# A nanobody against a GK1464-like protein

The target is a GK1464-like domain-containing protein from Priestia, possibly a single domain of it.

Target sequence: MEYVKRETAISELTHHMDDILNKYNLQGVSVYEEEGEGNHYYLGYTVKKDDHVFMLNRPYIKDKDGKLAVEKQEWTVQGNEGETNGYTSLEDAFQKIDEIIH

Starting nanobody (VHH): QLQLVETGGGLVKPGGSLRLSCVVSGFTSSVLIMAWVRQAPGKELEWVSDISEEFPSTYYADSVKGRFTISTDNAKNTLYLQMSSLKPEDTAVYYCARLGIRRTKLRWYWGQGTQVTVSS

The site lies mostly on the target's β-strands, where Tyr32, Tyr42, Val53 and Met55 offer nonpolar surface among the charged Glu34, Lys48 and Glu83. The nanobody meets it with its three binding loops, CDR1, CDR2 and CDR3. Numbering runs sequentially along each chain and follows no antibody scheme.

All structures and outcomes here are computed predictions, untested by experiment. Each mutant is built on and compared with the parent sequence, meaning the best design so far.

## The surface around target Tyr32 and Val53

The first mutant is Ile101Val, in CDR3, where isoleucine rests against target Tyr32 and Met55. Computed binding goes down. The mutant has no reliable placement on the target, so its contacts cannot be read. Valine is one carbon smaller and may fail to fill the space.

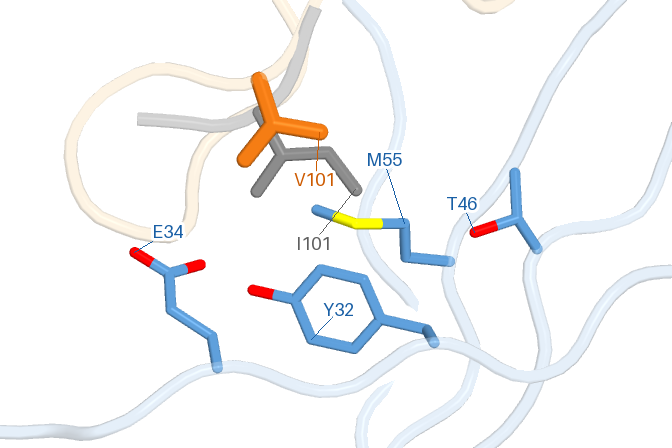
Ile101Val, with the old side chain in gray, the new one in orange, and target Tyr32, Glu34, Thr46 and Met55 in blue. Dashes in these pictures mark polar contacts in a single prediction; the text follows the consensus of the predictions, so the two can differ.

Ser57Asp/Ile101Val repeats that edit and changes a CDR2 serine that only grazes target Lys48. Again computed binding goes down, and the arrangement of the complex is uncertain. Aspartate could in principle pair with the lysine, but it does not make up for the valine here.

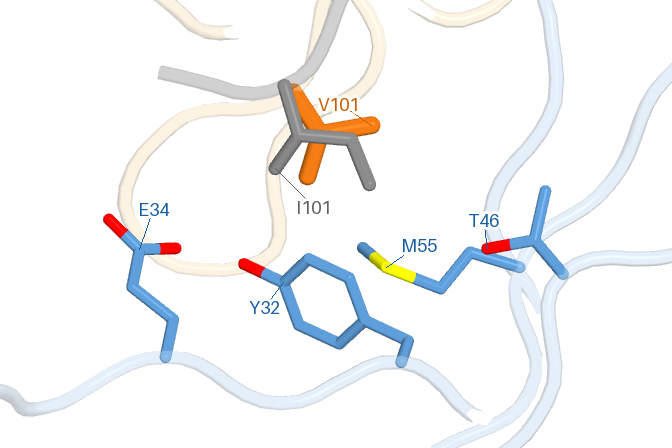
Ile101Val beside target Tyr32, Glu34, Thr46 and Met55.

Ile33Glu/Glu54Asp alters a CDR1 isoleucine lying against target Val53 and a CDR2 glutamate hydrogen-bonded to target Ser30. Computed binding falls, with no dependable structure to inspect. A charge beside valine could be costly, as could the shorter reach of aspartate, but the effects cannot be separated.

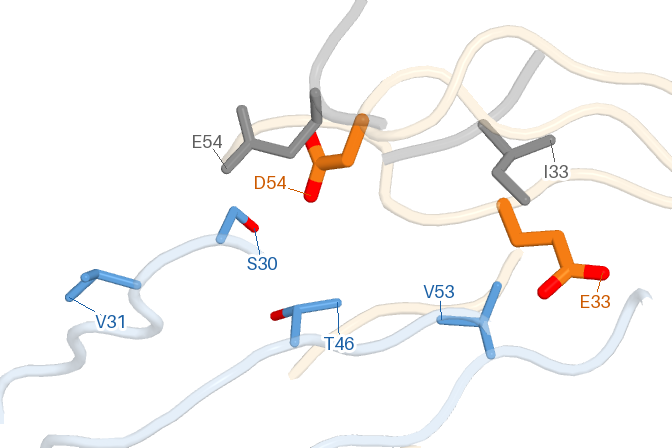
Ile33Glu/Glu54Asp with target Ser30, Val31, Thr46 and Val53.

Ser30Ile replaces a CDR1 serine that has no stable contact with the target. Computed binding goes up sharply, and this mutant becomes the parent sequence. Ile30 settles against target Tyr32, probably burying nonpolar surface that serine left open. Elsewhere, binder Asp50 loses its salt bridge to target Lys48, and binder Leu106 shifts from target Phe54 and Met55 to Gln78, so those earlier contacts appear dispensable.

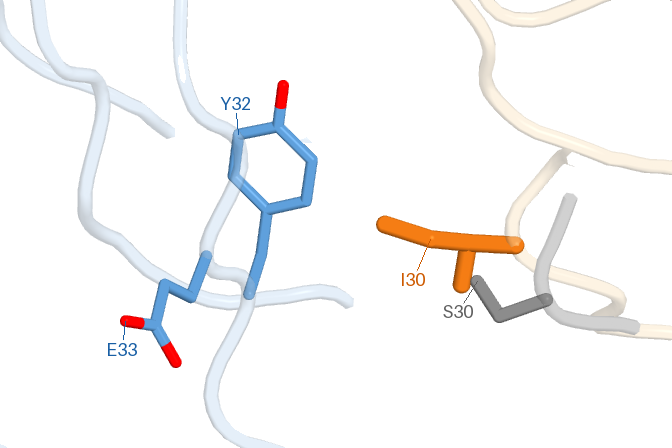
Ser30Ile next to target Tyr32 and Glu33.

## Binder positions 54 and 34

Glu54Thr changes the glutamate that hydrogen-bonds to target Ser30. The result is a drop in computed binding. Threonine only brushes target Ser30 and Thr46, while binder Phe55 loses touch with target Thr46 and binder Leu106 regains target Phe54. The shorter side chain probably cannot reach far enough to keep the hydrogen bond.

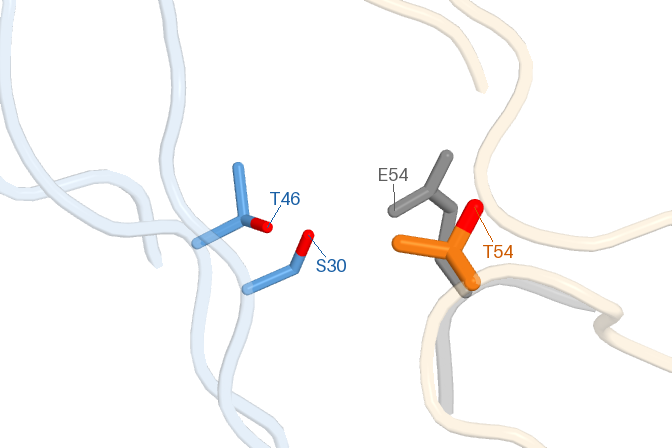
Glu54Thr near target Ser30 and Thr46.

Met34Glu edits a CDR1 methionine with no lasting target contact. Computed binding goes up, and the edit is carried forward. The glutamate makes no steady contact either, so the interface contacts do not explain the gain.

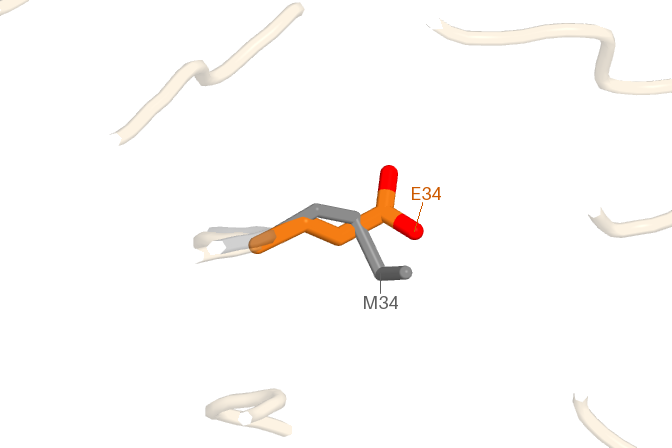
Met34Glu on the binder, with no target residue near enough to draw.

## CDR3 along target Glu34, Gln78 and Glu83

Thr104Gly removes a side chain that leans on target Tyr42, at a position whose backbone hydrogen-bonds to target Glu34 and Gln78. Computed binding goes down steeply. The backbone bonds survive, but the tyrosine contact is gone. Lost packing and the added flexibility of glycine are both plausible causes.

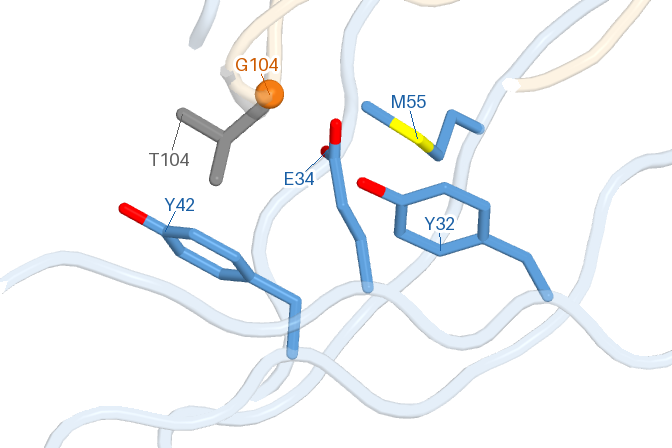
Thr104Gly among target Tyr32, Glu34, Tyr42 and Met55.

Ser57Tyr/Thr104Met enlarges that same threonine along with binder Ser57, which in this parent sequence hydrogen-bonds to target Lys48. Together they lower computed binding. Tyr57 lies against the lysine without the hydrogen bond, and Met104 keeps its backbone bonds while spreading over target Tyr32, Glu34 and Tyr42. Binder Lys105 loses its salt bridge to target Glu83, and binder Leu106 trades packing against target Gln78 for Val53. The added packing may be worth less than the polar contacts lost, though neither edit can be blamed alone.

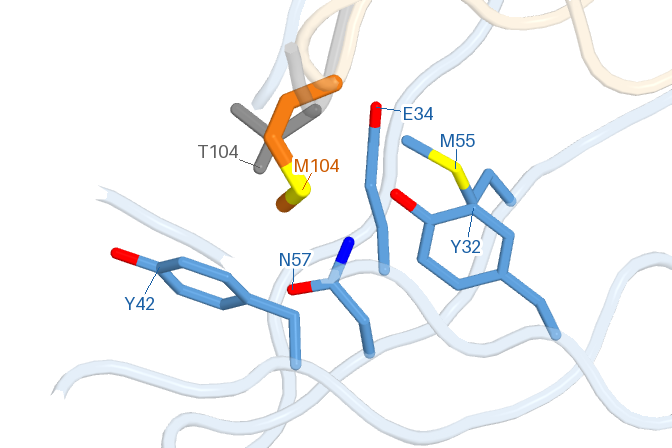
Thr104Met with target Tyr32, Glu34, Tyr42, Met55 and Asn57.

Thr104Phe/Lys105His changes both the threonine on target Tyr42 and the lysine paired with target Glu83. A large fall in computed binding follows. Phe104 retains the backbone bonds and touches target Glu34, Glu35, Gly36 and Tyr42, and binder Leu106 picks up target Val53. His105, however, merely skims target Met55 and Gln78. The missing salt bridge and a bulky ring beside acidic residues may both contribute.

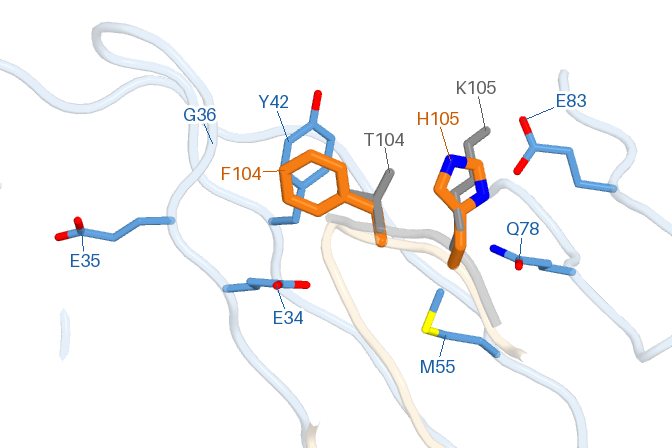
Thr104Phe/Lys105His with target residues including Glu34, Tyr42, Gln78 and Glu83.

Lys105Tyr changes only the partner of target Glu83. Computed binding goes down. Tyrosine forms no salt bridge and makes just a glancing contact with target Gln78, which suggests that the positive charge is useful here.

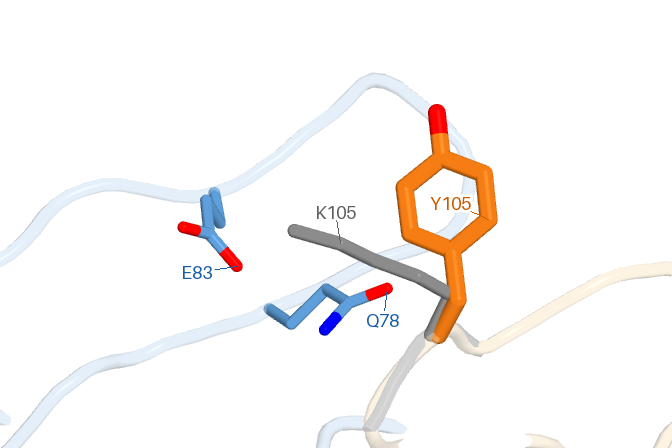
Lys105Tyr beside target Gln78 and Glu83.

Arg102Gly removes a CDR3 side chain in only faint contact with target Glu34. Computed binding drops sharply, and the nanobody can no longer be placed with confidence. So slight a contact does not account for this. Glycine may loosen the loop, or arginine may supply a longer-range attraction to this acidic part of the target.

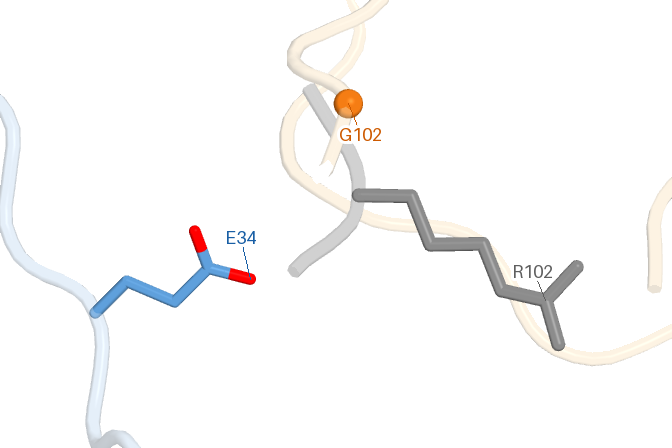
Arg102Gly, overlaid on the parent sequence's pose, near target Glu34.

## Around target Val53, Ser30 and Glu34

Ile33Val trims the CDR1 residue that rests on target Val53. Computed binding stays about level, and the parent sequence keeps isoleucine. Val33 hardly reaches the target valine, so close packing at this spot seems to matter little.

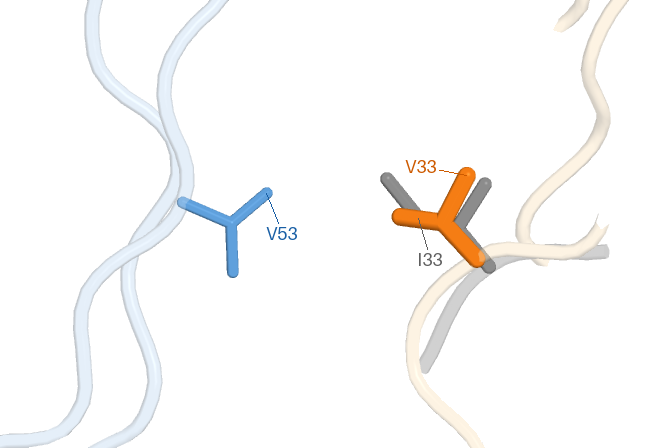
Ile33Val facing target Val53.

Glu54Ala/Arg103Glu replaces the glutamate bonded to target Ser30 and a CDR3 arginine whose backbone bonds to target Glu34. Computed binding declines. Ala54 loses the hydrogen bond and only grazes target Val29 and Ser30, while Glu103 keeps the backbone bond. The cause could be the lost bond, repulsion between binder Glu103 and target Glu34, or both.

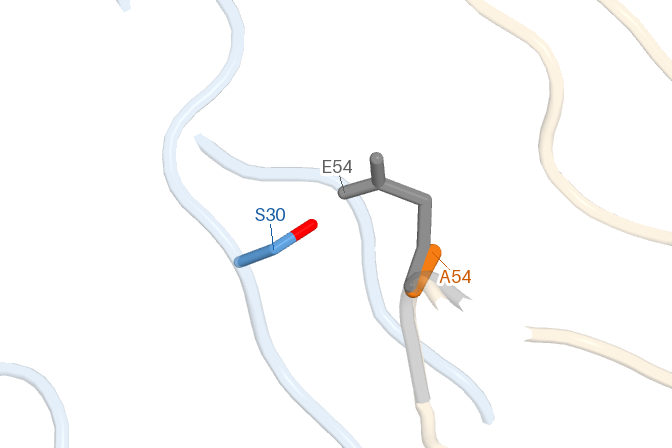
Glu54Ala near target Ser30.

Ser29Ile/Glu54Thr changes a CDR1 serine with no steady target contact and, once more, the glutamate bonded to target Ser30. Computed binding goes up, and both edits enter the parent sequence. Ile29 finds no stable partner and Thr54 only brushes target Ser30 and Thr46, so the contacts leave the gain unexplained. Glu54Thr alone was unfavorable in an earlier parent sequence, which hints at a role for Ile29, but Ser29Ile is never tested by itself.

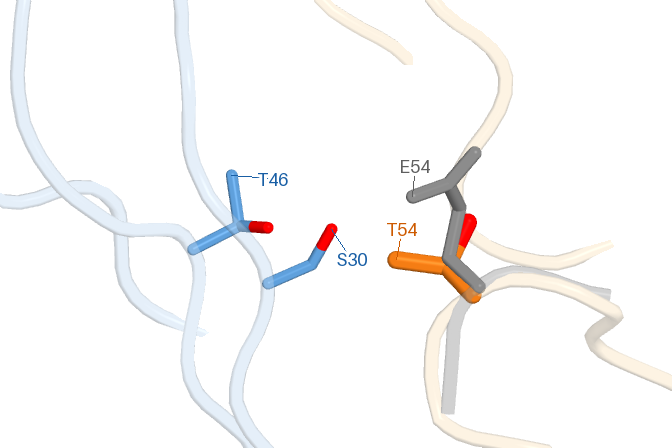
Glu54Thr with target Ser30 and Thr46.

Arg103Tyr/Trp108Arg alters the arginine whose backbone bonds to target Glu34 and a CDR3 tryptophan in light contact with target Asn80. This pair sends computed binding down. Tyr103 preserves the backbone bond and Arg108 touches the asparagine just as lightly, so the contacts offer no clear reason.

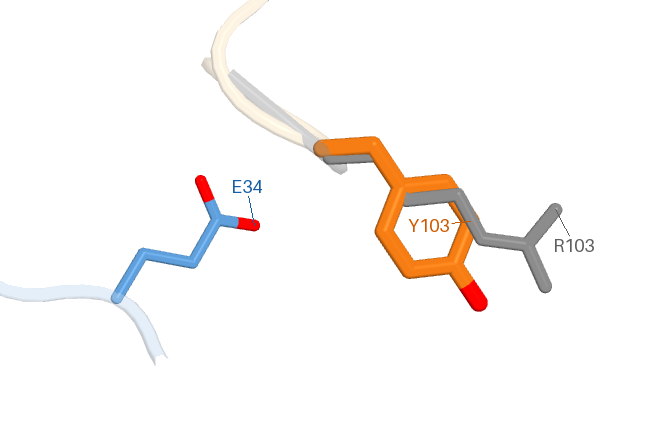
Arg103Tyr beside target Glu34.

## Binder positions 55 and 30

Phe55Asn replaces a CDR2 ring that lies across target Gly28, Thr46, Val47, Lys48 and Val53. Computed binding goes down by a wide margin, and no trustworthy placement emerges. A glycine in a strand leaves room for a ring to lie close to the backbone, and a small polar asparagine probably cannot fill that space.

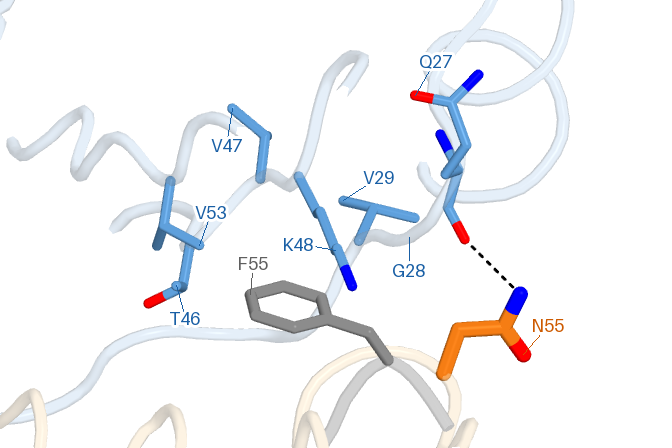
Phe55Asn over target residues including Gly28, Thr46, Lys48 and Val53.

Ile30Asn changes the CDR1 isoleucine that now touches target Tyr32 and Glu34. Computed binding decreases. Asparagine is similar in size yet scarcely meets the tyrosine. Together with the earlier serine, this suggests that the position needs nonpolar surface.

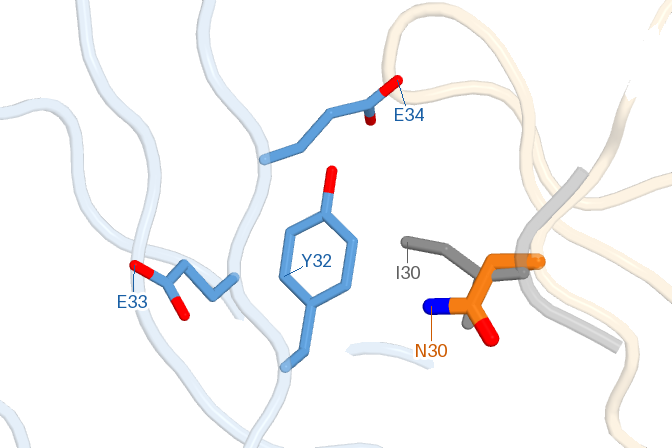
Ile30Asn next to target Tyr32, Glu33 and Glu34.

Phe55Met puts a flexible nonpolar chain in place of the ring covering the patch around target Gly28 and Val53. Computed binding falls a long way. Of the ring's contacts, the methionine keeps only target Gly28. Hydrophobic character alone seems insufficient, and the broad, flat shape of phenylalanine is probably what fits.

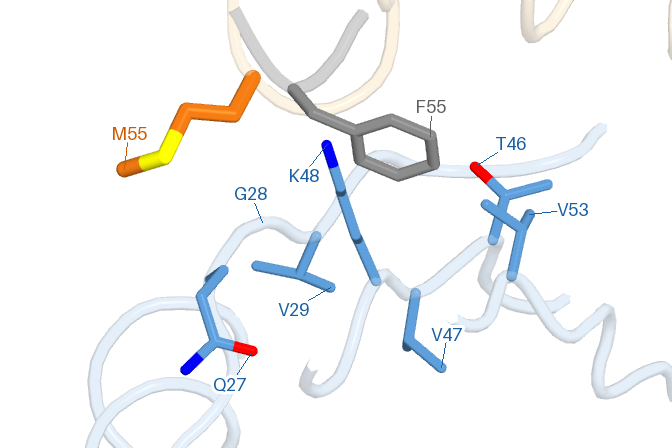
Phe55Met over target residues including Gly28, Thr46, Lys48 and Val53.

## What this target wants from a binder

The best design carries Ser29Ile/Ser30Ile/Met34Glu/Glu54Thr. Its computed binding is far above that of the start, and its interface is predicted with confidence.

Final sequence: QLQLVETGGGLVKPGGSLRLSCVVSGFTIIVLIEAWVRQAPGKELEWVSDISETFPSTYYADSVKGRFTISTDNAKNTLYLQMSSLKPEDTAVYYCARLGIRRTKLRWYWGQGTQVTVSS

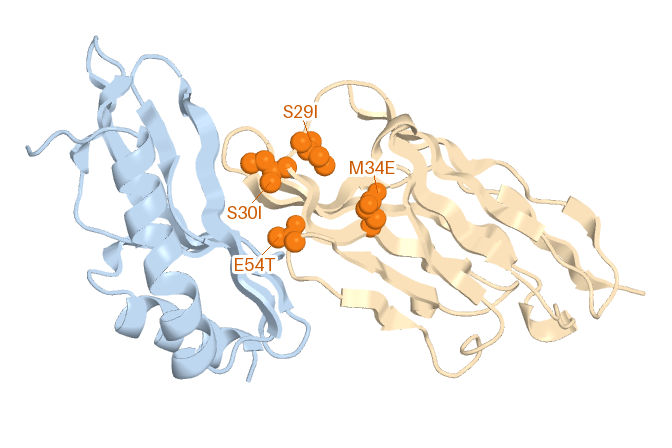
The whole final complex, with the target in pale blue, the binder in pale orange, and side chains that differ from the start as orange spheres.

The predictions favor well-fitted nonpolar side chains on the target's strands: phenylalanine at binder position 55 over the patch around target Gly28, and isoleucines at binder positions 30 and 101 against target Tyr32. Binder position 33 accepts isoleucine or valine.

In CDR3, they favor backbone hydrogen bonds to target Glu34 and Gln78, supported by a compact threonine at 104 against target Tyr42 and a lysine at 105 paired with target Glu83. Binder Arg102 is worth keeping despite its slight contact. Binder Glu34 and the Ile29/Thr54 pair are also favored, for reasons the contacts do not reveal.

The predictions argue against glycine at binder positions 102 and 104, small polar residues at 30, a shorter side chain at 101, and losing the ring at 55 or the charge at 105. Mutants with bulkier residues at 104, tested only alongside other edits, touch more of the target yet have lower computed binding, so extra contact alone is a poor guide.